# Mutating a nanobody against a Bacillaceae phage tail assembly protein

The surface that the nanobody covers on this phage tail assembly protein is largely helical. It comprises an acidic stretch that runs into leucines, a neighboring hydrophobic patch, and residues near the C-terminus. All structures and effects on binding described here are inferred by computation, and none has been observed experimentally.

Target sequence: MTQLEKTTNNTASTTTESNEKGIVKFNKPFSFDGETFTQVDVSGVENLTGQDLDDAENMLLRVNKPSMVPEMSMTYLFFLASKATGKPQEFFFQLPAKDSLKVKRTVTSFLNAAE

Starting nanobody sequence: QVQLVESGGGLVQAGGSLRLSCAVSGRNFKIIVAGWFRQAPGKEREFVAGITWRGGNTYVADSAKGRFTISRDNAKNSVYLQMDSLKPEDTALYYCAALLMVRDDETGESAIDDYWGQGTQVTVSS

Modelled complex:
Amino acid sequence: MTQLEKTTNNTASTTTESNEKGIVKFNKPFSFDGETFTQVDVSGVENLTGQDLDDAENMLLRVNKPSMVPEMSMTYLFFLASKATGKPQEFFFQLPAKDSLKVKRTVTSFLNAAE
Amino acid sequence: QVQLVESGGGLVQAGGSLRLSCAVSGRNFKIIVAGWFRQAPGKEREFVAGITWRGGNTYVADSAKGRFTISRDNAKNSVYLQMDSLKPEDTALYYCAALLMVRDDETGESAIDDYWGQGTQVTVSS
């Protein structure tokens, strides 16, 4: 009975404020693989390593599709989001455009200080 | 502000060579990956070659393997494509592309986006 997606946000802040920065709240409930989601927490990107960045760069060039690589930025960032959340990359590609862009921006904010 | 500028295209006979250059100019950017795509008339744009910036690892499409070599110069923020043993089938508009992290001077916020050059024409006569 652990349905965190069904829990509405409390009117007051919780004691664990450090993760709020990485939470992307969706405009509308999003269904994926039989489950419904209202948000995703990508704060785990902060804990990724240089090896994870190398893996993302190599994956981007290795999986490049001849005519269907329109958004290298999305492919790169959603690979990192996938590593950080345990959700498949398809989760992020299937989000509505507005929520997908929120994820892109939020993941990028954690990389701002990285080399 | 940030720009990718290609050079080195032109006309060459089959069996000949060309060297394409792409410089990333501007400020407050970091290159993540860079590479080359091409598009022939009536065809889809296709990957040619790419290089990772952190590790310098190179990837070349099967159609160009053994003939094309990609390299970079970190100090000049530049990517090069050496094209040897050119064939008429290599005729295309060649685009430099890069994934860049760019920091906005006013807000301090960074964005990671795709950047593309205008393209340089390569024409290989038989």

Numbering is sequential along each chain and follows no antibody scheme. Initially, the binder's CDR1 and CDR2 cover the target's helix around D54, E57 and L61, while CDR3 reaches from target M72 and Y76 to L111. Each design mutates the best binder so far, the incumbent, and is compared with it.

## 1. Y59→L + L99→M + D113→Y

These mutations, one in CDR2 and two in CDR3, are expected to reduce affinity greatly. Binder Y59 hydrogen-bonds to target N58 and R62, whereas leucine lacks a hydroxyl and touches only L61. Methionine at 99 adds contact with target L60, but tyrosine at 113 gives up a salt bridge to target K104 and finds no partner. The lost polar contacts may account for the decline.

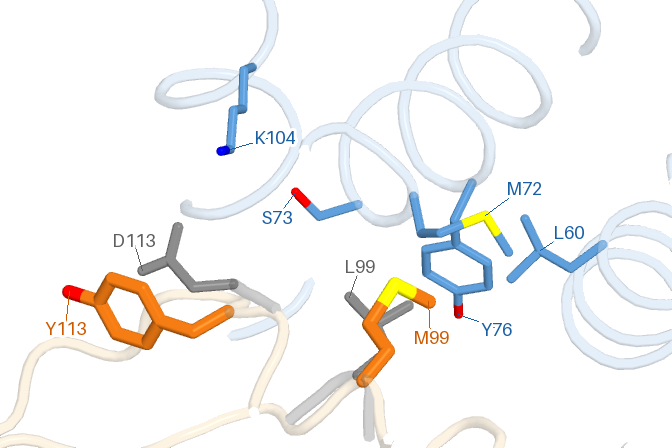
L99→M and D113→Y near target L60, M72, S73, Y76 and K104, with old side chains gray, new ones orange and target residues blue. These views use one predicted model apiece and draw its polar contacts as dashes; the discussion ignores those that don't recur across predictions.

## 2. N57→S + L100→M + A111→D

Affinity is expected to fall with this combination. In CDR2, the shorter serine loses the hydrogen bond from binder N57 to target N58. In CDR3, position 100 has no stable target contact as either residue, and position 111 still only grazes target T108. The lost bond is the visible difference, but its share is not isolated.

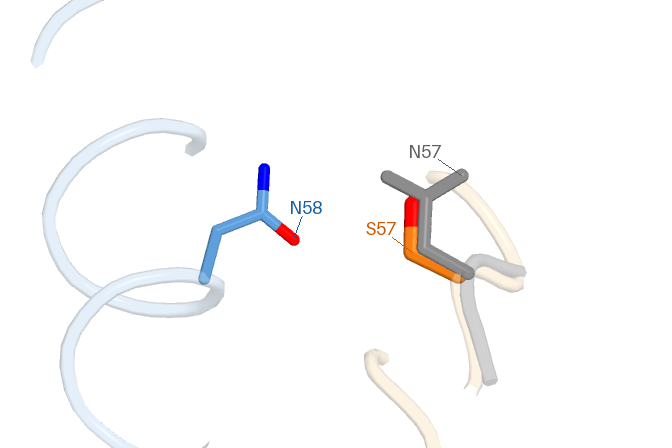
N57→S beside target N58.

## 3. L99→I + I112→L + D114→L

This CDR3 design is expected to reduce affinity. Binder L99 lies against target M72, S73 and Y76, but branched isoleucine retains only M72. Position 112 trades target T108 for S73 and Y76. Leucine at 114 removes a negative charge near target E71 and meets M68 and V69, forfeiting hydrogen bonds to the backbone of M72 and S73. The binder's salt bridge to target K104 also disappears, so several causes are possible.

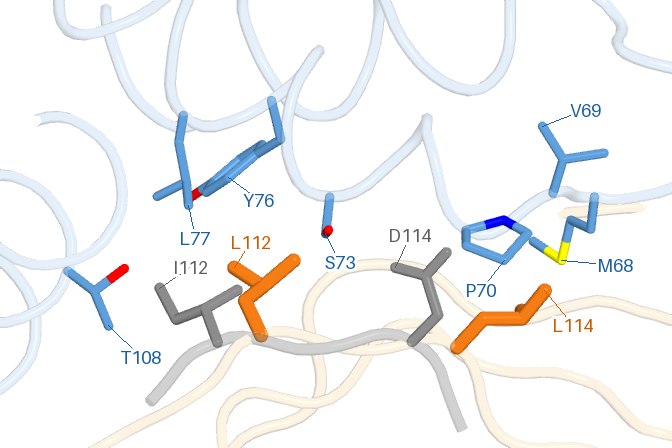
I112→L and D114→L among target M68, V69, S73, Y76, L77 and T108.

## 4. T52→M + A111→T + I112→M

The expected result is lower affinity. Methionine at CDR2 position 52 extends threonine's contacts from target E57 and N58 to D54 and L61, but binder W53 and R54 lose their backbone hydrogen bonds to target E57. The larger side chain may displace the loop. In CDR3, position 111 remains marginal, and position 112 exchanges target T108 for Y76.

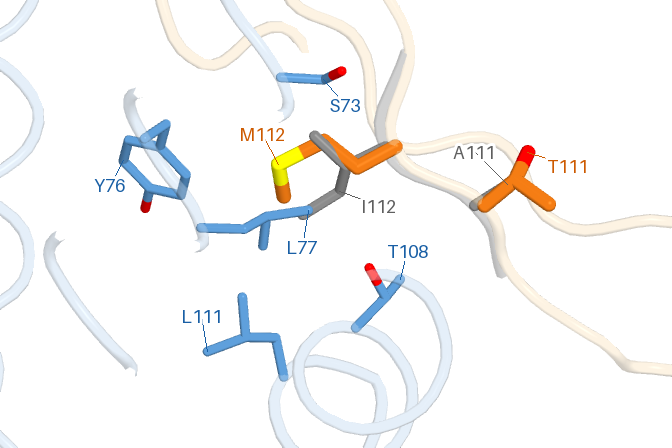
I112→M and A111→T near target Y76, L77 and T108.

## 5. N28→E

This CDR1 mutation is expected to leave affinity about the same. Neither asparagine nor glutamate makes lasting contact with the target, which probably explains why the added charge matters little. The starting nanobody remains the incumbent.

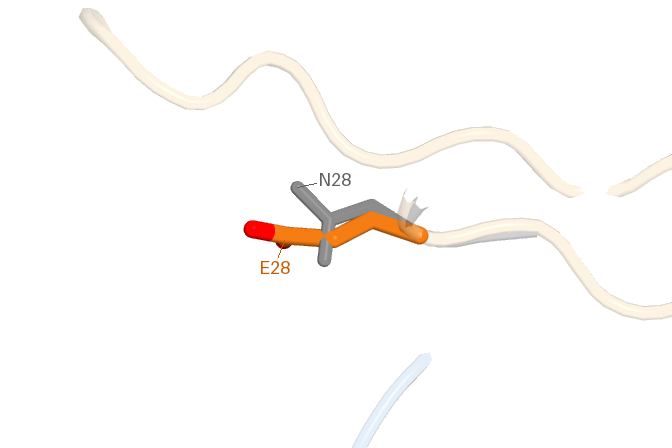
N28→E, with no target residue close enough to be drawn.

## 6. V33→R + G50→L + I112→V

A large reduction in affinity is expected, and the complex cannot be modelled reliably. In the incumbent, V33 of CDR1 sits against target E57, L60 and L61, G50 of CDR2 skims L61, and I112 of CDR3 touches L77 and T108. Arginine and leucine may crowd the site around target L61, although no new contacts are available to confirm this.

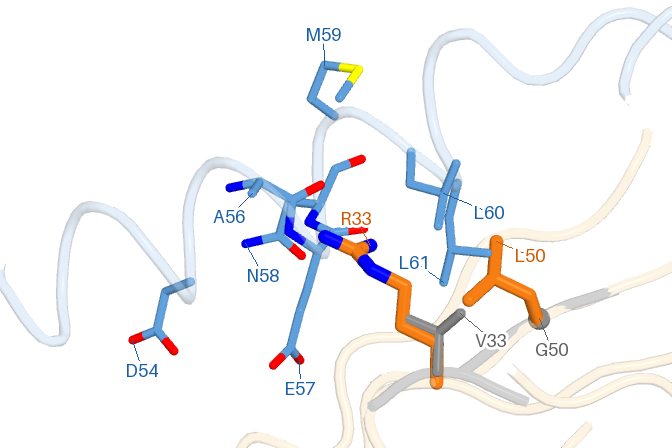
V33→R and G50→L laid onto the incumbent's pose, near target E57, L60 and L61.

## 7. I32→V + R54→Y + Y59→R + I112→K

Spanning all three CDRs, this set is expected to reduce affinity sharply and yields no dependable binding geometry. It shortens binder I32, which touches target E57 and Y76, and removes both the salt bridge from binder R54 to target D54 and the hydrogen bonds of binder Y59. It also puts positive charges where the incumbent meets target R62 and L77. Any of these could contribute.

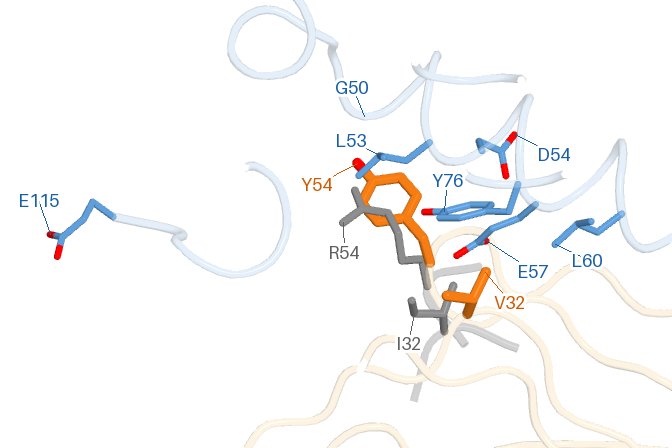
R54→Y and I32→V near target L53, D54, E57 and Y76.

## 8. D113→G

On its own, this CDR3 mutation is expected to reduce affinity. The aspartate forms a salt bridge with target K104, while glycine only brushes S73. The charge pair probably helps in this setting, though glycine could also make the loop more flexible.

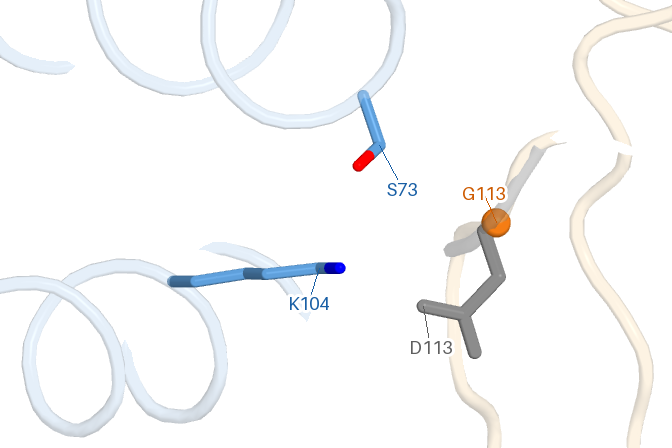
D113→G near target S73 and K104.

## 9. I32→H + I51→V + T52→E

Affinity is expected to drop steeply. Histidine at CDR1 position 32 replaces nonpolar contact with target Y76 by hydrogen bonds to Y76 and E57, and CDR2 position 51 stays peripheral. Glutamate at 52 brings negative charge close to target D54 and E57, and binder W53 and R54 lose their backbone bonds to E57. Repulsion is a plausible contributor.

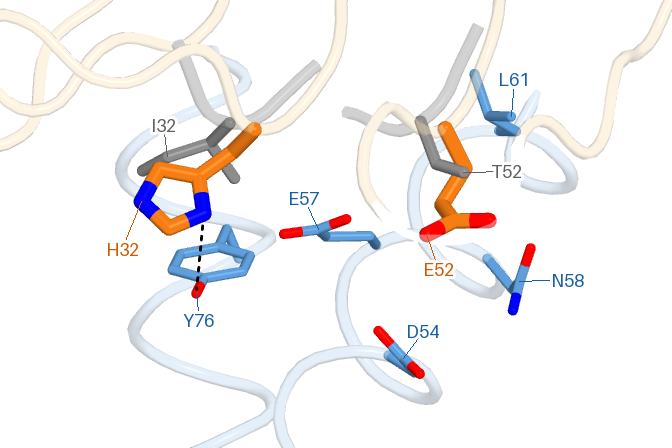
T52→E and I32→H beside target D54, E57, N58 and Y76.

## 10. L99→N

This single CDR3 mutation is expected to reduce affinity severely, leaving no trustworthy model of the complex. Leucine rests on target M72, S73 and Y76. Asparagine is similar in size but polar, which suggests that this patch needs a hydrophobic partner and cannot satisfy a buried amide.

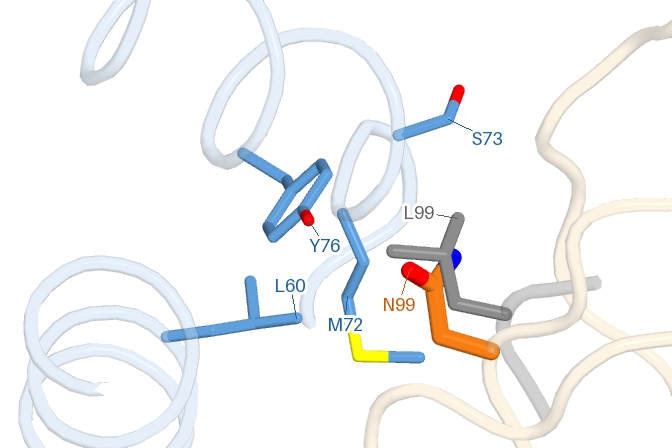
L99→N near target L60, M72, S73 and Y76.

## 11. N28→G + N57→S + M101→I

Together these mutations are expected to reduce affinity. CDR1 position 28 still has no steady partner, and serine at CDR2 position 57 again loses the bond to target N58. In CDR3, methionine's contact with target L111 gives way to isoleucine's faint approach to N112. Binder Y59 also loses its bond to target R62, so the cost may be spread over several sites.

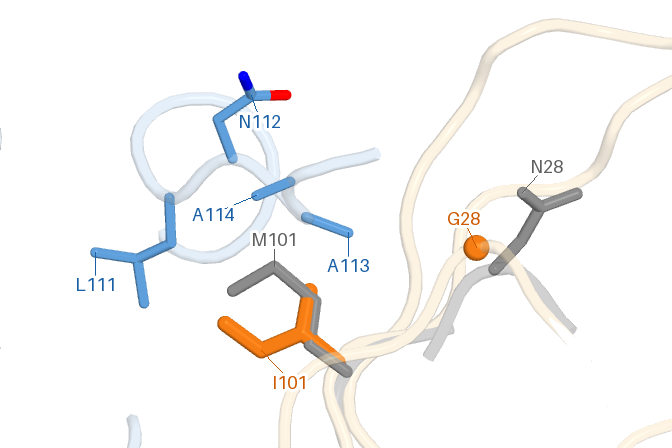
M101→I and N28→G near target L111, N112, A113 and A114.

## 12. V33→I + G50→A + L99→I

Reduced affinity is expected from these conservative mutations, one in each CDR. Position 33 keeps target L60 and L61 but loses E57, position 50 still barely reaches L61, and position 99 loses Y76. Hydrogen bonds from binder W53 and Y59 to the target's acidic helix vanish too, suggesting a fit sensitive to shape. The starting nanobody is still the incumbent.

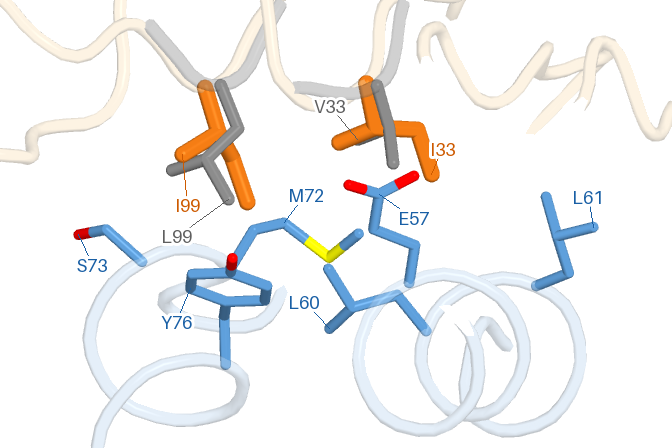
L99→I and V33→I near target E57, L60, L61, M72 and Y76.

## 13. N28→E + M101→I + S110→K + D114→L

This combination is expected to enhance affinity, and all four mutations are carried forward. In CDR3, isoleucine at 101 spreads from target L111 to N112 and A113. Lysine at 110 replaces serine's bond to target N112 with bonds to the backbone of S109 and L111. Leucine at 114 keeps contact with target M72, giving up hydrogen bonds but removing the charge near E71.

In CDR1, binder E28 only grazes target A113, while binder K30 gains a backbone hydrogen bond to it. Better hold on the target's tail and less repulsion may outweigh the losses, which include the salt bridge to target K104. No mutation can take sole credit.

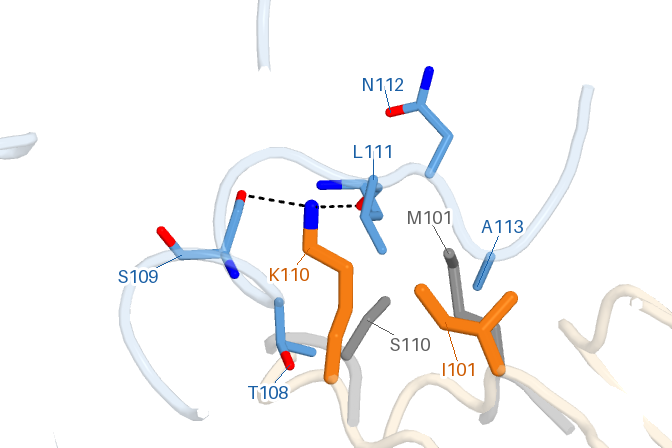
S110→K and M101→I beside target S109, L111, N112 and A113.

## 14. L100→A

Shortening this CDR3 residue is expected to enhance affinity, making this design the incumbent. Neither side chain has steady target contact, so the effect is presumably indirect. Binder F37 in the framework and A97 gain contacts with target S67 and M68, respectively. Binder L99 loses target Y76, and L114 leaves M72 for M68, V69 and P70. The smaller residue may let CDR3 settle differently.

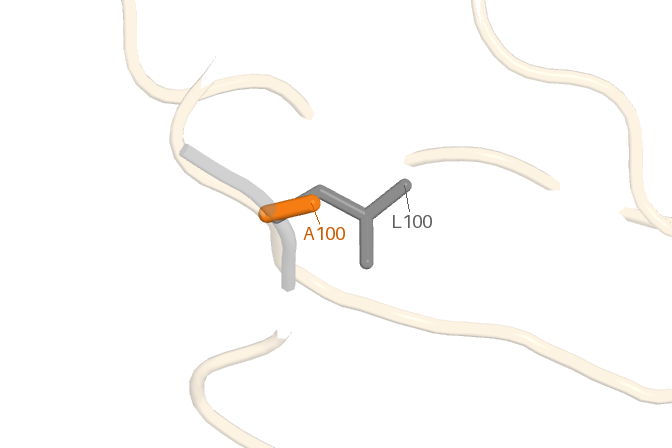
L100→A, with no target residue near enough to be shown.

## 15. N57→S

No appreciable change in affinity is expected, and the incumbent keeps asparagine. Serine loses some surface contact with target N58 but here preserves the hydrogen bond, unlike in designs 2 and 11. Either small polar residue seems adequate at this CDR2 position when that bond forms.

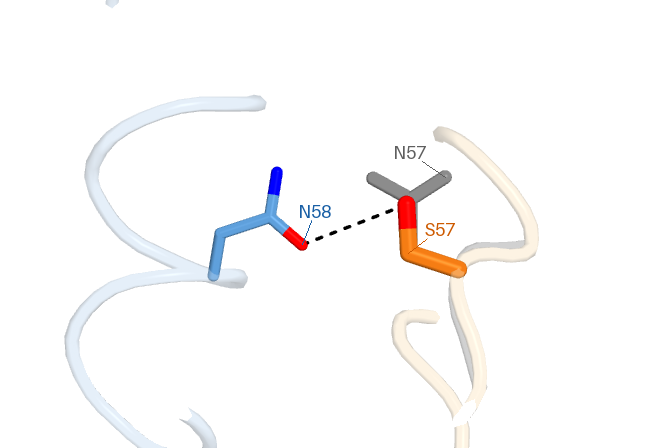
N57→S next to target N58.

## 16. L114→D

Restoring the original CDR3 aspartate is expected to reduce affinity greatly. Leucine covers nonpolar target M68, V69 and P70. Aspartate regains hydrogen bonds to the backbone of target M72 and S73, but lies near negatively charged E71. The binder shifts, losing contacts with target L60, S67 and A113. This isolated reversal supports leucine in the present background, probably through both packing and avoided repulsion.

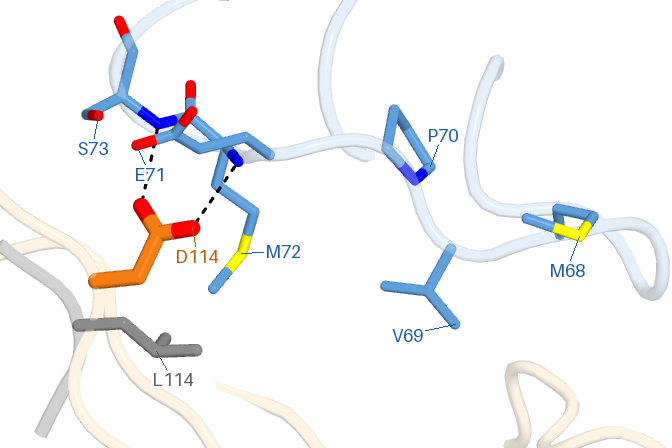
L114→D among target M68, V69, P70, E71, M72 and S73.

## 17. E28→L + T52→N + R54→H + L114→M

These mutations are expected to lower affinity substantially. CDR1 position 28 stays marginal. In CDR2, asparagine at 52 adds hydrogen bonds to target D54 and N58, but histidine at 54, though bonded to E57, loses arginine's salt bridge to D54 and its contacts with G50 and L53. Methionine at CDR3 position 114 moves to target M72, and binder F37 loses target S67 and M68. Both regions may contribute to the decline.

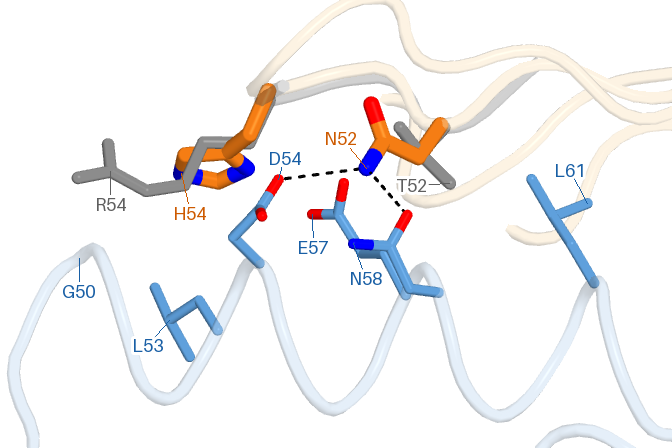
R54→H and T52→N near target G50, L53, D54, E57 and N58.

## 18. K30→S + G55→S + I112→V

Enhanced affinity is expected, and all three mutations are retained. Serine at CDR1 position 30 replaces lysine's contact with target A113 by hydrogen bonds to the backbone of N112 and A114. CDR2 position 55 remains at the fringe of the acidic helix. Valine at CDR3 position 112 loses target Y76, keeps S73 and L77, and gains a backbone hydrogen bond to S73. The new bonds may explain the gain, but their contributions are not separated.

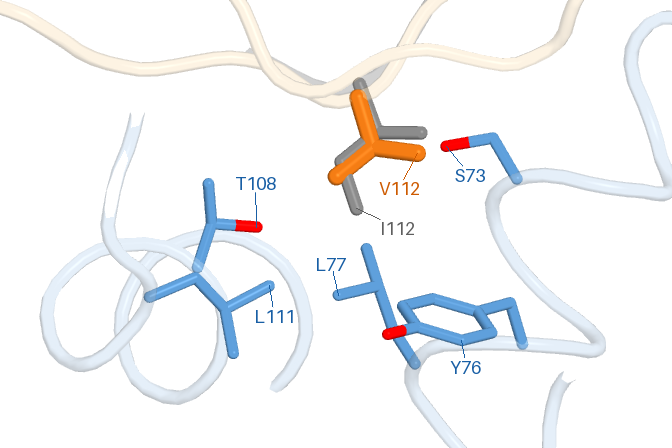
I112→V near target S73, Y76 and L77.

## The best design and what the predictions favor

Design 18 is the best overall, with a confidently modelled interface and much higher expected affinity than the start. It carries N28→E + K30→S + G55→S + L100→A + M101→I + S110→K + I112→V + D114→L.

Final nanobody sequence: QVQLVESGGGLVQAGGSLRLSCAVSGREFSIIVAGWFRQAPGKEREFVAGITWRSGNTYVADSAKGRFTISRDNAKNSVYLQMDSLKPEDTALYYCAALAIVRDDETGEKAVDLYWGQGTQVTVSS

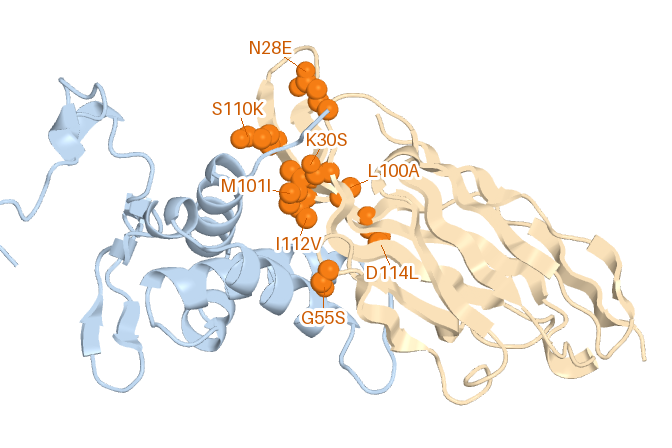
The final complex, with the target pale blue, the binder pale orange and side chains that differ from the start as orange spheres.

Along the acidic helix, the predictions favor binder R54 paired with target D54, and a compact T52 beside the backbone bonds to target E57. Binder I32 and V33 supply nonpolar contact, while Y59 and a small polar residue at 57 bond to target N58. Designs that add bulk or negative charge here fare poorly, though always with other mutations present.

Across the hydrophobic patch, the clearest preferences are binder L99 against target M72, binder L114 against target M68 to P70, and a small residue at binder position 100. Binder V112 covers target L77. At the target's tail, the favored combination is binder I101 for packing, with S30 and K110 bonding to the target backbone. The salt bridge to target K104 appears useful initially but is absent from the best design. Above all, the predictions argue against a polar residue such as asparagine at binder position 99 and an acidic one at 114, next to target E71.